# Reshaping a minibinder against Human coronavirus 229E Macro domain

The target is the Macro domain of replicase polyprotein 1a from Human coronavirus 229E.

Target sequence: KEKLNAFLVHDNVAFYQGDVDTVVNGVDFDFIVNAANENLAHGGGLAKALDVYTKGKLQRLSKEHIGLAGKVKVGTGVMVECDSLRIFNVVGPRKGKHERDLLIKAYNTINNEQGTPLTPILSCGIFGIKLETSLEVLLDVCNTKEVKVFVYTDTEVCKVKDFVSGLV

Starting binder: QEEIELFFRGRFGNRVRIQLLRGADGEYALRVFFYEDDDEPDEEDEVPDLDEEEAREKLAELYELLYQ

Computed backbone of the complex, before any changes:
Amino acid sequence: KEKLNAFLVHDNVAFYQGDVDTVVNGVDFDFIVNAANENLAHGGGLAKALDVYTKGKLQRLSKEHIGLAGKVKVGTGVMVECDSLRIFNVVGPRKGKHERDLLIKAYNTINNEQGTPLTPILSCGIFGIKLETSLEVLLDVCNTKEVKVFVYTDTEVCKVKDFVSGLV
Amino acid sequence: QEEIELFFRGRFGNRVRIQLLRGADGEYALRVFFYEDDDEPDEEDEVPDLDEEEAREKLAELYELLYQ
């Protein structure tokens, strides 16, 4: 398998660009973070991409969890294993009054889970939070272990590079 | 009021609708809908409380993310 190179490394964090297929096959990690909603309904964005990658198994197992345990609280996560792929469904906040506090909670949940995460930048797509706001919290919270971050679009890559360059 | 709507087949094969809405107070919101095989959305989200510049930027970002 072709190994994907990071486009940027800052302290303990390495950044990659790719869709789910590219990053799952090209990056070494212990679990991949899914940007999930409280219902673990994987109908759009990254969650849809991951469910497609698992051929529907992610959604099926997620529905089983919801049936047993109910909705997932914002800032927390549910680990689901699809074959050998460990997917940590983490629920980030939507744009709103408490977004920073809840982002801190969500990134702590990721940082506290054993192993090297491969994570998106939470809540900066459909959930509407600015990429820079979420990335700032990621870097502040996830600083005690190796962390790998992936983005998809060239615009996202440029925003990451610009933000990190301004940290000096 | 002033409304922009994009409706397209996204990069994951499902249909996507994005609406830019302007409220009576001049604030903007974006609504995103995902459809599989029928006319009812499987998922719907909203990004509220945007000024015009923020709304147009987020619209472009979501289009890039979901179409490309």

All structures and binding effects here are computed predictions, not measurements.

## Step 1: L50W

L50W has a slightly positive predicted effect. On the binder's fourth strand, Leu50 rests against target Lys95, and the broader tryptophan also reaches target Gly128. That extra coverage may explain the gain, although several other contacts shift too. This becomes the best design so far.

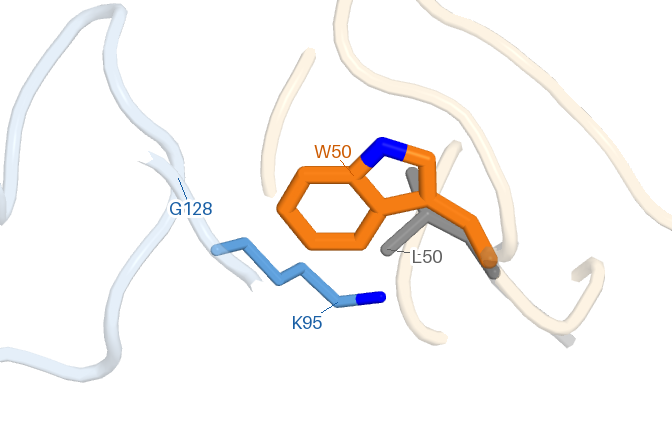
L50W beside target Lys95 and Gly128, with the old side chain gray, the new one orange and target residues blue. Dashes in these pictures mark polar contacts in a single prediction; the description keeps to bonds found in a majority of the models.

## Step 2: N14R

N14R gives a poorer predicted binder. Arginine keeps this second-strand position's hydrogen bond to the backbone of target Gly43, but brings a positive charge up against target Lys48, which loses its salt bridge to binder Glu36. Repulsion is the likely cause, and Asn14 stays.

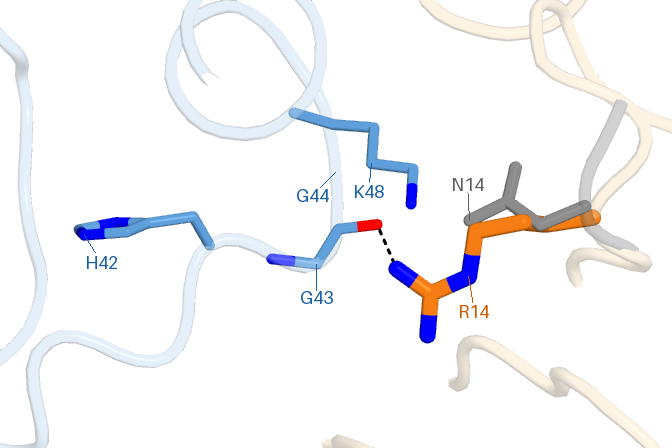
N14R near target Gly43 and Lys48.

## Step 3: E36M + V47W

With E36M + V47W, the modelled interface deteriorates sharply. Beforehand, the binder's loop residue Glu36 pairs with target Lys48, and its fourth-strand Val47 lies against target Lys95 and Phe127. Afterwards the binder cannot be placed reliably. Lost charge or added bulk could be responsible, and both swaps are dropped.

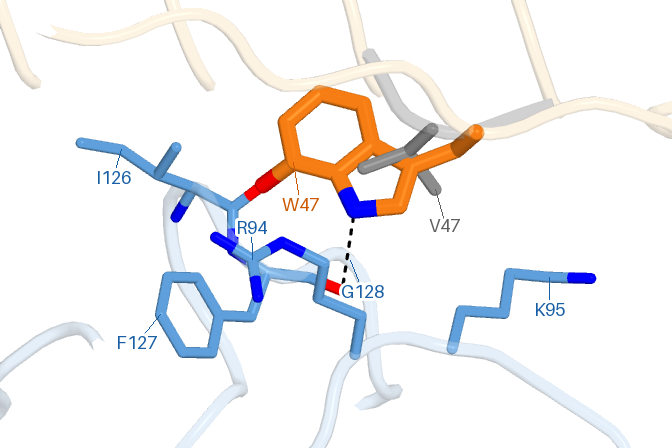
V47W among target Arg94, Lys95, Ile126 and Phe127.

## Step 4: W50E

The predicted effect of W50E is strongly negative. Binder Trp50 covers target Lys95 and Gly128, whereas the glutamate variant has no dependable binding geometry. An acid might seem a natural partner for lysine, but this spot probably favors nonpolar contact with the lysine's hydrocarbon stem. Trp50 stays.

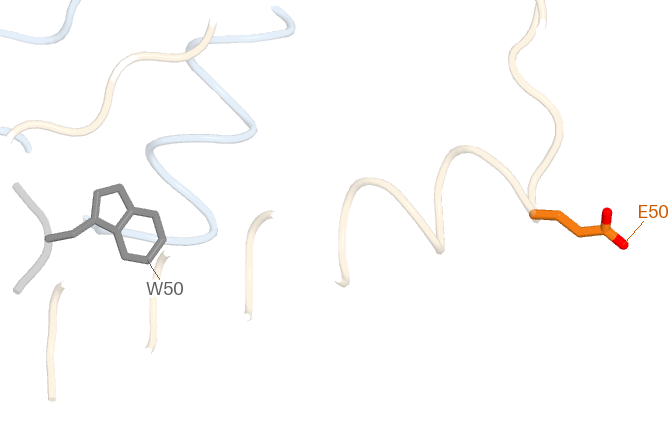
W50E with the old binder laid onto the new pose and no target residue close enough to draw.

## Step 5: E43L

E43L makes a better predicted binder. On the binder's fourth strand, Glu43 touches target Ala41 and hydrogen-bonds to target Asn37 and the Gly43 backbone. Leucine simply sits against that glycine, while binder Gln68 regains a backbone hydrogen bond to target Tyr152. Perhaps the glutamate's bonds do not repay the cost of stripping water from its charge. Leu43 is carried forward.

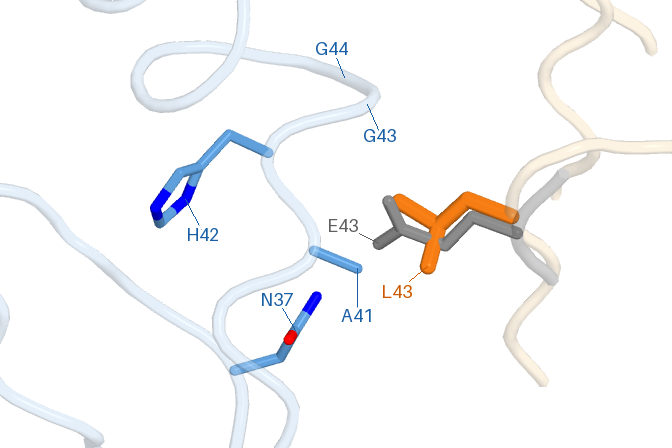
E43L beside target Asn37, Ala41 and Gly43.

## Step 6: L65Q

L65Q is about neutral in its predicted effect. Leu65, on the binder's helix, only grazes target Gly125, Tyr152, Thr153 and Glu156. Glutamine adds a hydrogen bond to Glu156, but may merely be trading away similar bonds to water. The swap is not kept.

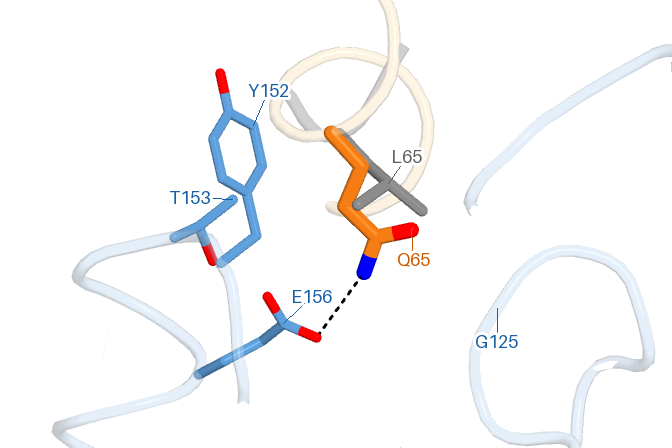
L65Q near target Tyr152, Thr153 and Glu156.

## Step 7: Q1M + F12H

The modelled interface deteriorates with Q1M + F12H. Binder position 1 makes no lasting target contact in either form. In a binder loop, His12 meets target Lys48, Ala49 and Val52 just as Phe12 does, but binder Arg11 and Gln68 lose their hydrogen bonds to target Tyr152. The more polar ring is the likelier culprit, though this pair cannot establish that. Neither swap is retained.

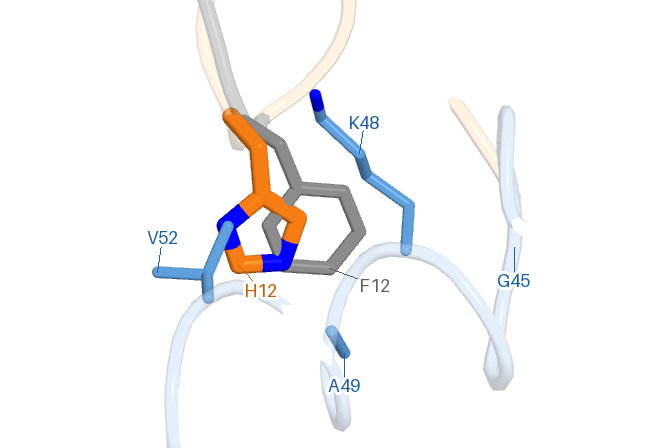
F12H against target Lys48, Ala49 and Val52.

## Step 8: E44D + V47S

E44D + V47S yields a far poorer predicted binder, with no trustworthy placement on the target. On the binder's fourth strand, Glu44 has no steady target partner, while Val47 touches target Lys95 and Phe127. Both replacements are generally weaker strand formers, but their effects cannot be separated here, and the pair is discarded.

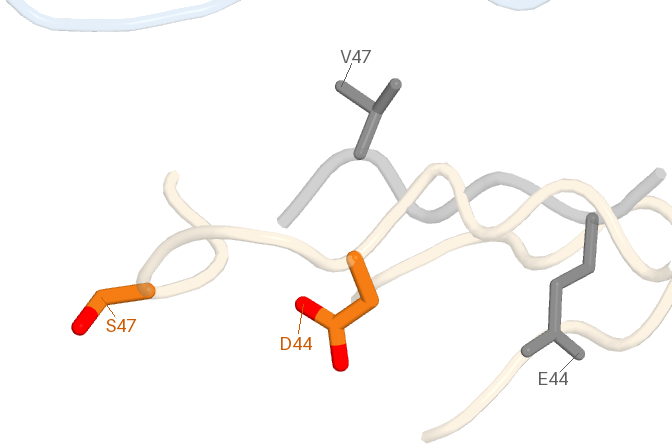
V47S and E44D with the old binder laid onto the new pose and no target residue within drawing range.

## Step 9: E61W

E61W has a large negative predicted effect. Glu61 on the binder's helix forms a salt bridge with target Lys159; tryptophan instead leans on target Thr155 and Glu156, and binder Leu62, Glu64 and Gln68 each lose a contact. The ring seems both to cost a useful charge pair and to disturb the helix's seating. Glu61 stays.

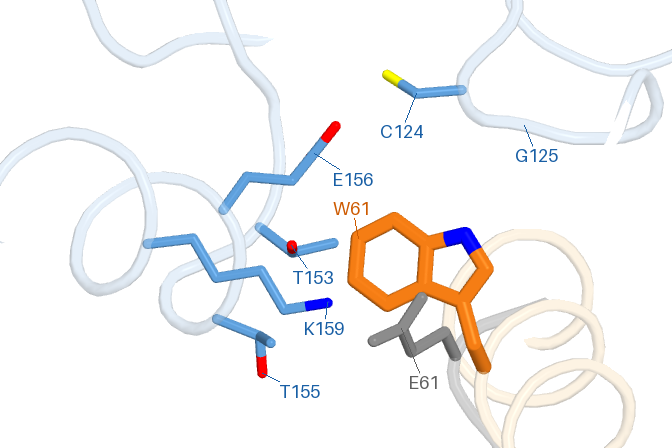
E61W near target Thr155, Glu156 and Lys159.

## Step 10: V32Q + D45G + P48A

Under V32Q + D45G + P48A, the modelled interface deteriorates severely. In the best design so far, third-strand Val32 touches target Ile126, while on the fourth strand Asp45 pairs with target Arg94 and Pro48 brushes target Lys95. The variant has no reliable pose to inspect, so the blame cannot be divided, and all three swaps are dropped.

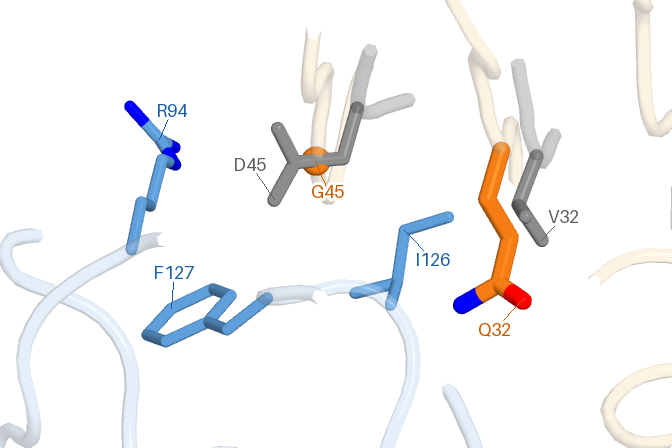
D45G and V32Q near target Arg94, Ile126 and Phe127.

## Step 11: N14V + V47S + P48A

N14V + V47S + P48A produces a slightly better predicted binder. Binder Val14 gives up the hydrogen bond to target Gly43 and lies against target Lys48 without adding charge. Binder Ser47 only skims target Phe127, while Ala48 makes a backbone hydrogen bond to target Lys95.

All three are carried forward and share the credit. Since Ser47 and Ala48 are tolerated here, suspicion in steps 8 and 10 shifts toward their companion swaps.

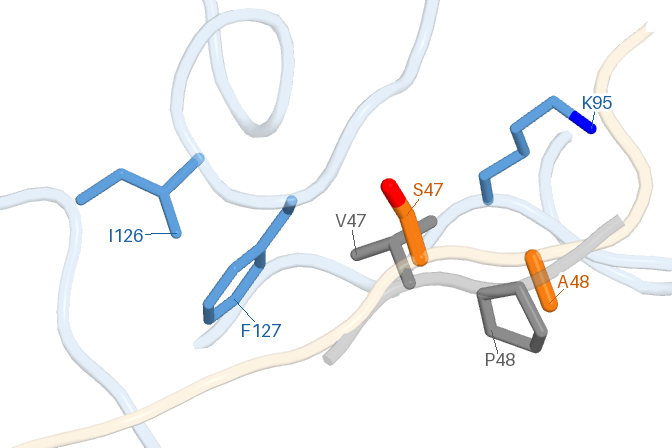
V47S and P48A beside target Lys95, Ile126 and Phe127.

## Step 12: L43F + D45G + E54D

The predicted effect of L43F + D45G + E54D is negative. Binder Phe43 reaches target Asn37 and Ile126 instead of Gly43, and Asp54 on the binder's helix gains a salt bridge to target Lys130. Binder Gly45, however, cannot pair with target Arg94, a loss that may outweigh those additions. None is kept.

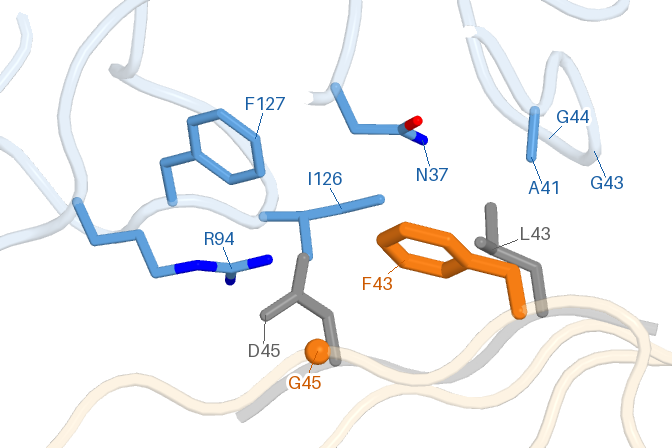
L43F and D45G among target Asn37, Gly43, Arg94 and Ile126.

## Step 13: V32Q + E44D

V32Q + E44D gives a much poorer predicted binder, whose position on the target is uncertain. Neither binder residue holds a steady target contact in the best design so far, so contacts do not explain the result. Each swap has appeared in an earlier large loss, but never alone. Both are dropped.

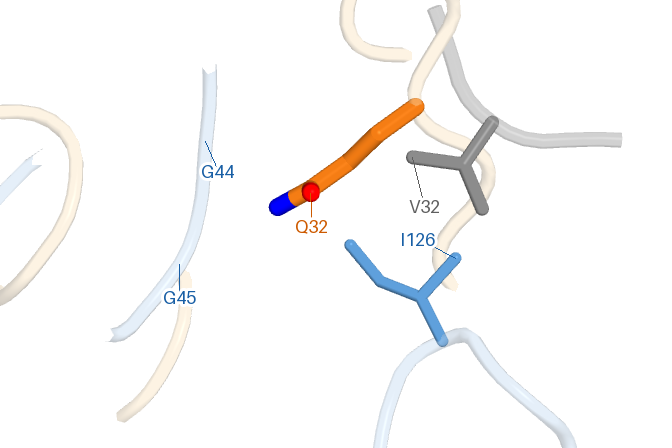
V32Q near target Gly44, Gly45 and Ile126.

## Step 14: L65H

L65H leaves predicted binding essentially unchanged. Histidine engages the target more closely than leucine, resting on Tyr152 and hydrogen-bonding to Glu156. Losses elsewhere may offset this: binder Phe34 leaves target Ile126, and binder Ala48 loses its bond to target Lys95. Leu65 stays.

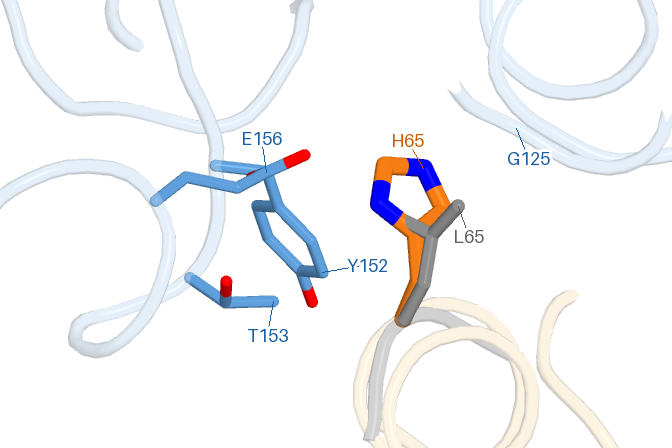
L65H beside target Tyr152 and Glu156.

## Step 15: Q1M + Y28F + D45G

With Q1M + Y28F + D45G, the modelled interface deteriorates. Binder positions 1 and 28, on the first and third strands, have no persistent target contact before or after. Glycine again removes the salt bridge to target Arg94, the most plausible cause, even though binder Arg11 gains one with target Asp19. The set is rejected.

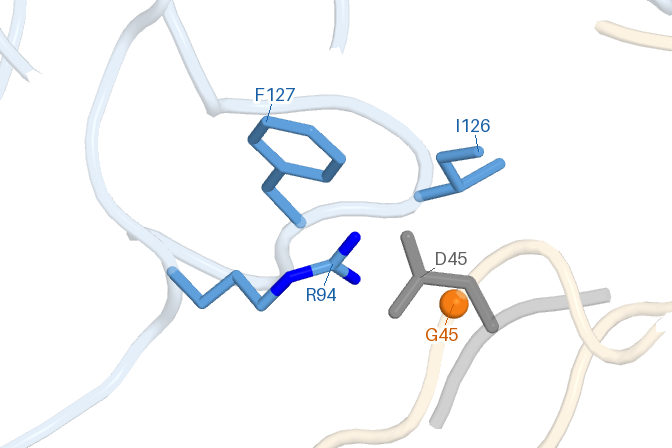
D45G near target Arg94, Ile126 and Phe127.

## Step 16: V14K

V14K has a negative predicted effect. Like valine, binder Lys14 touches target Lys48, and it even restores the hydrogen bond to the backbone of target Gly43. But it sets two positive charges side by side, as arginine does in step 2, which strengthens the case for repulsion. Val14 stays.

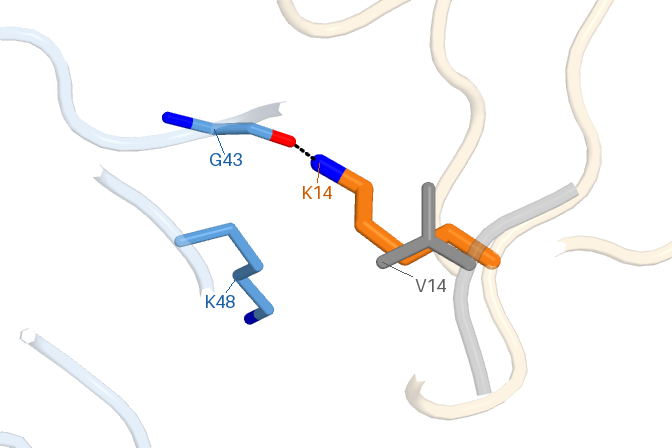
V14K beside target Gly43 and Lys48.

## Step 17: W50L + L65E

The modelled interface improves slightly with W50L + L65E. Binder Leu50 keeps contact with target Lys95 but not Gly128, and binder Glu65 only brushes target Gly45, Leu46, Tyr152 and Thr153. Elsewhere, binder Glu54 pairs with target Lys95, which loses its hydrogen bonds to the binder's backbone, and binder Ser47 and Lys58 bond to the target backbone at Ile126 and Ile129, respectively. The benefit may therefore be indirect. Both swaps are kept, undoing step 1.

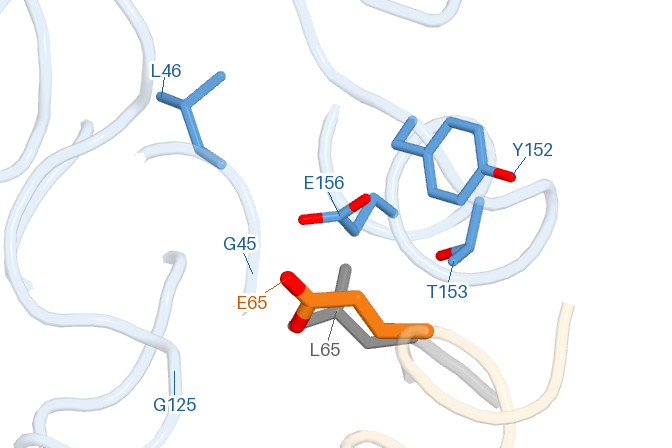
L65E among target Gly45, Leu46, Tyr152 and Thr153.

## Step 18: F12H

On its own, F12H makes a slightly poorer predicted binder. Binder His12 still meets target Ala49 and Val52 but lets go of Lys48. Together with step 7, this suggests that the patch prefers the larger, more hydrophobic ring, and Phe12 remains.

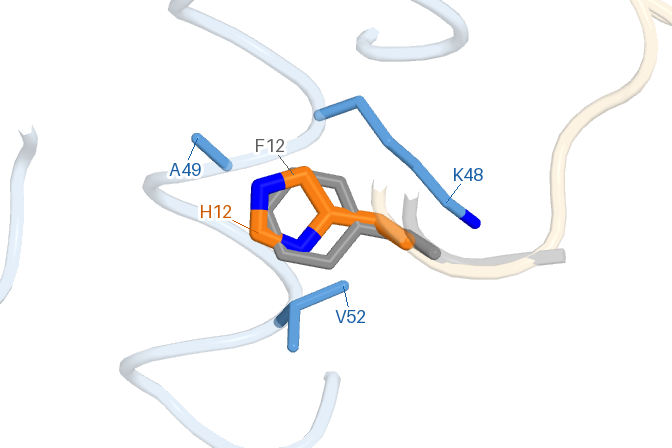
F12H beside target Lys48, Ala49 and Val52.

## Step 19: D42I + D45G + L50W

For D42I + D45G + L50W, the predicted effect is strongly negative. Along the binder's fourth strand, Ile42 grazes target Ala41 where aspartate has no steady partner, Gly45 forfeits the salt bridge to target Arg94, and Trp50 reaches target Gly128 again. Binder Glu54 also parts from target Lys95. The lost charge pairs probably contribute, but no swap is isolated, and none is kept.

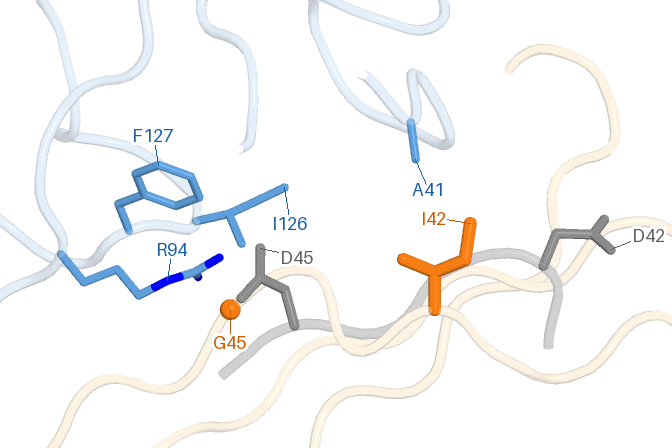
D45G and D42I near target Ala41, Arg94, Ile126 and Phe127.

## The final design

The overall best comes from step 17 and differs from the start by N14V + E43L + V47S + P48A + L65E. It is a far better predicted binder than the starting design, and its interface is modelled with moderate confidence.

Final binder: QEEIELFFRGRFGVRVRIQLLRGADGEYALRVFFYEDDDEPDLEDESADLDEEEAREKLAELYEELYQ

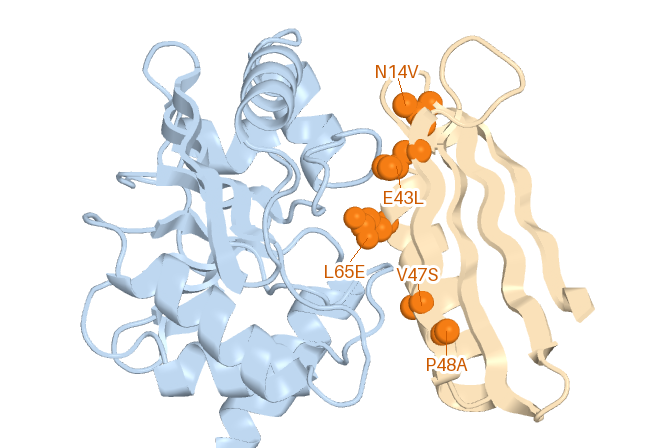
The final complex, with the target pale blue, the binder pale orange and side chains that differ from the start as orange spheres.

## What this target wants from a binder

The predictions favor acidic side chains facing the target's basic ones: binder Glu36 at Lys48, Asp45 at Arg94, Glu54 at Lys95, and Glu57 and Glu61 at Lys159. Replacing Glu61 with tryptophan is costly, and every variant containing D45G fares worse, although that swap never appears alone.

Among these charge pairs, the predictions favor nonpolar contact. Binder Leu43 against target Gly43 is the clearest single gain, and binder Phe12 suits the target helix at Lys48, Ala49 and Val52. Binder position 50 accepts leucine or tryptophan against target Lys95, while binder Val32, Phe34 and Leu62 cover the target's glycine-rich loops and Ile126.

The predictions disfavor a positive charge at binder position 14, beside target Lys48, and glutamate at binder position 50. V32Q, E44D and E36M + V47W also deserve caution, though that evidence comes only from combinations. Hydrogen bonds from binder position 65 to target Glu156 bring no predicted gain by themselves.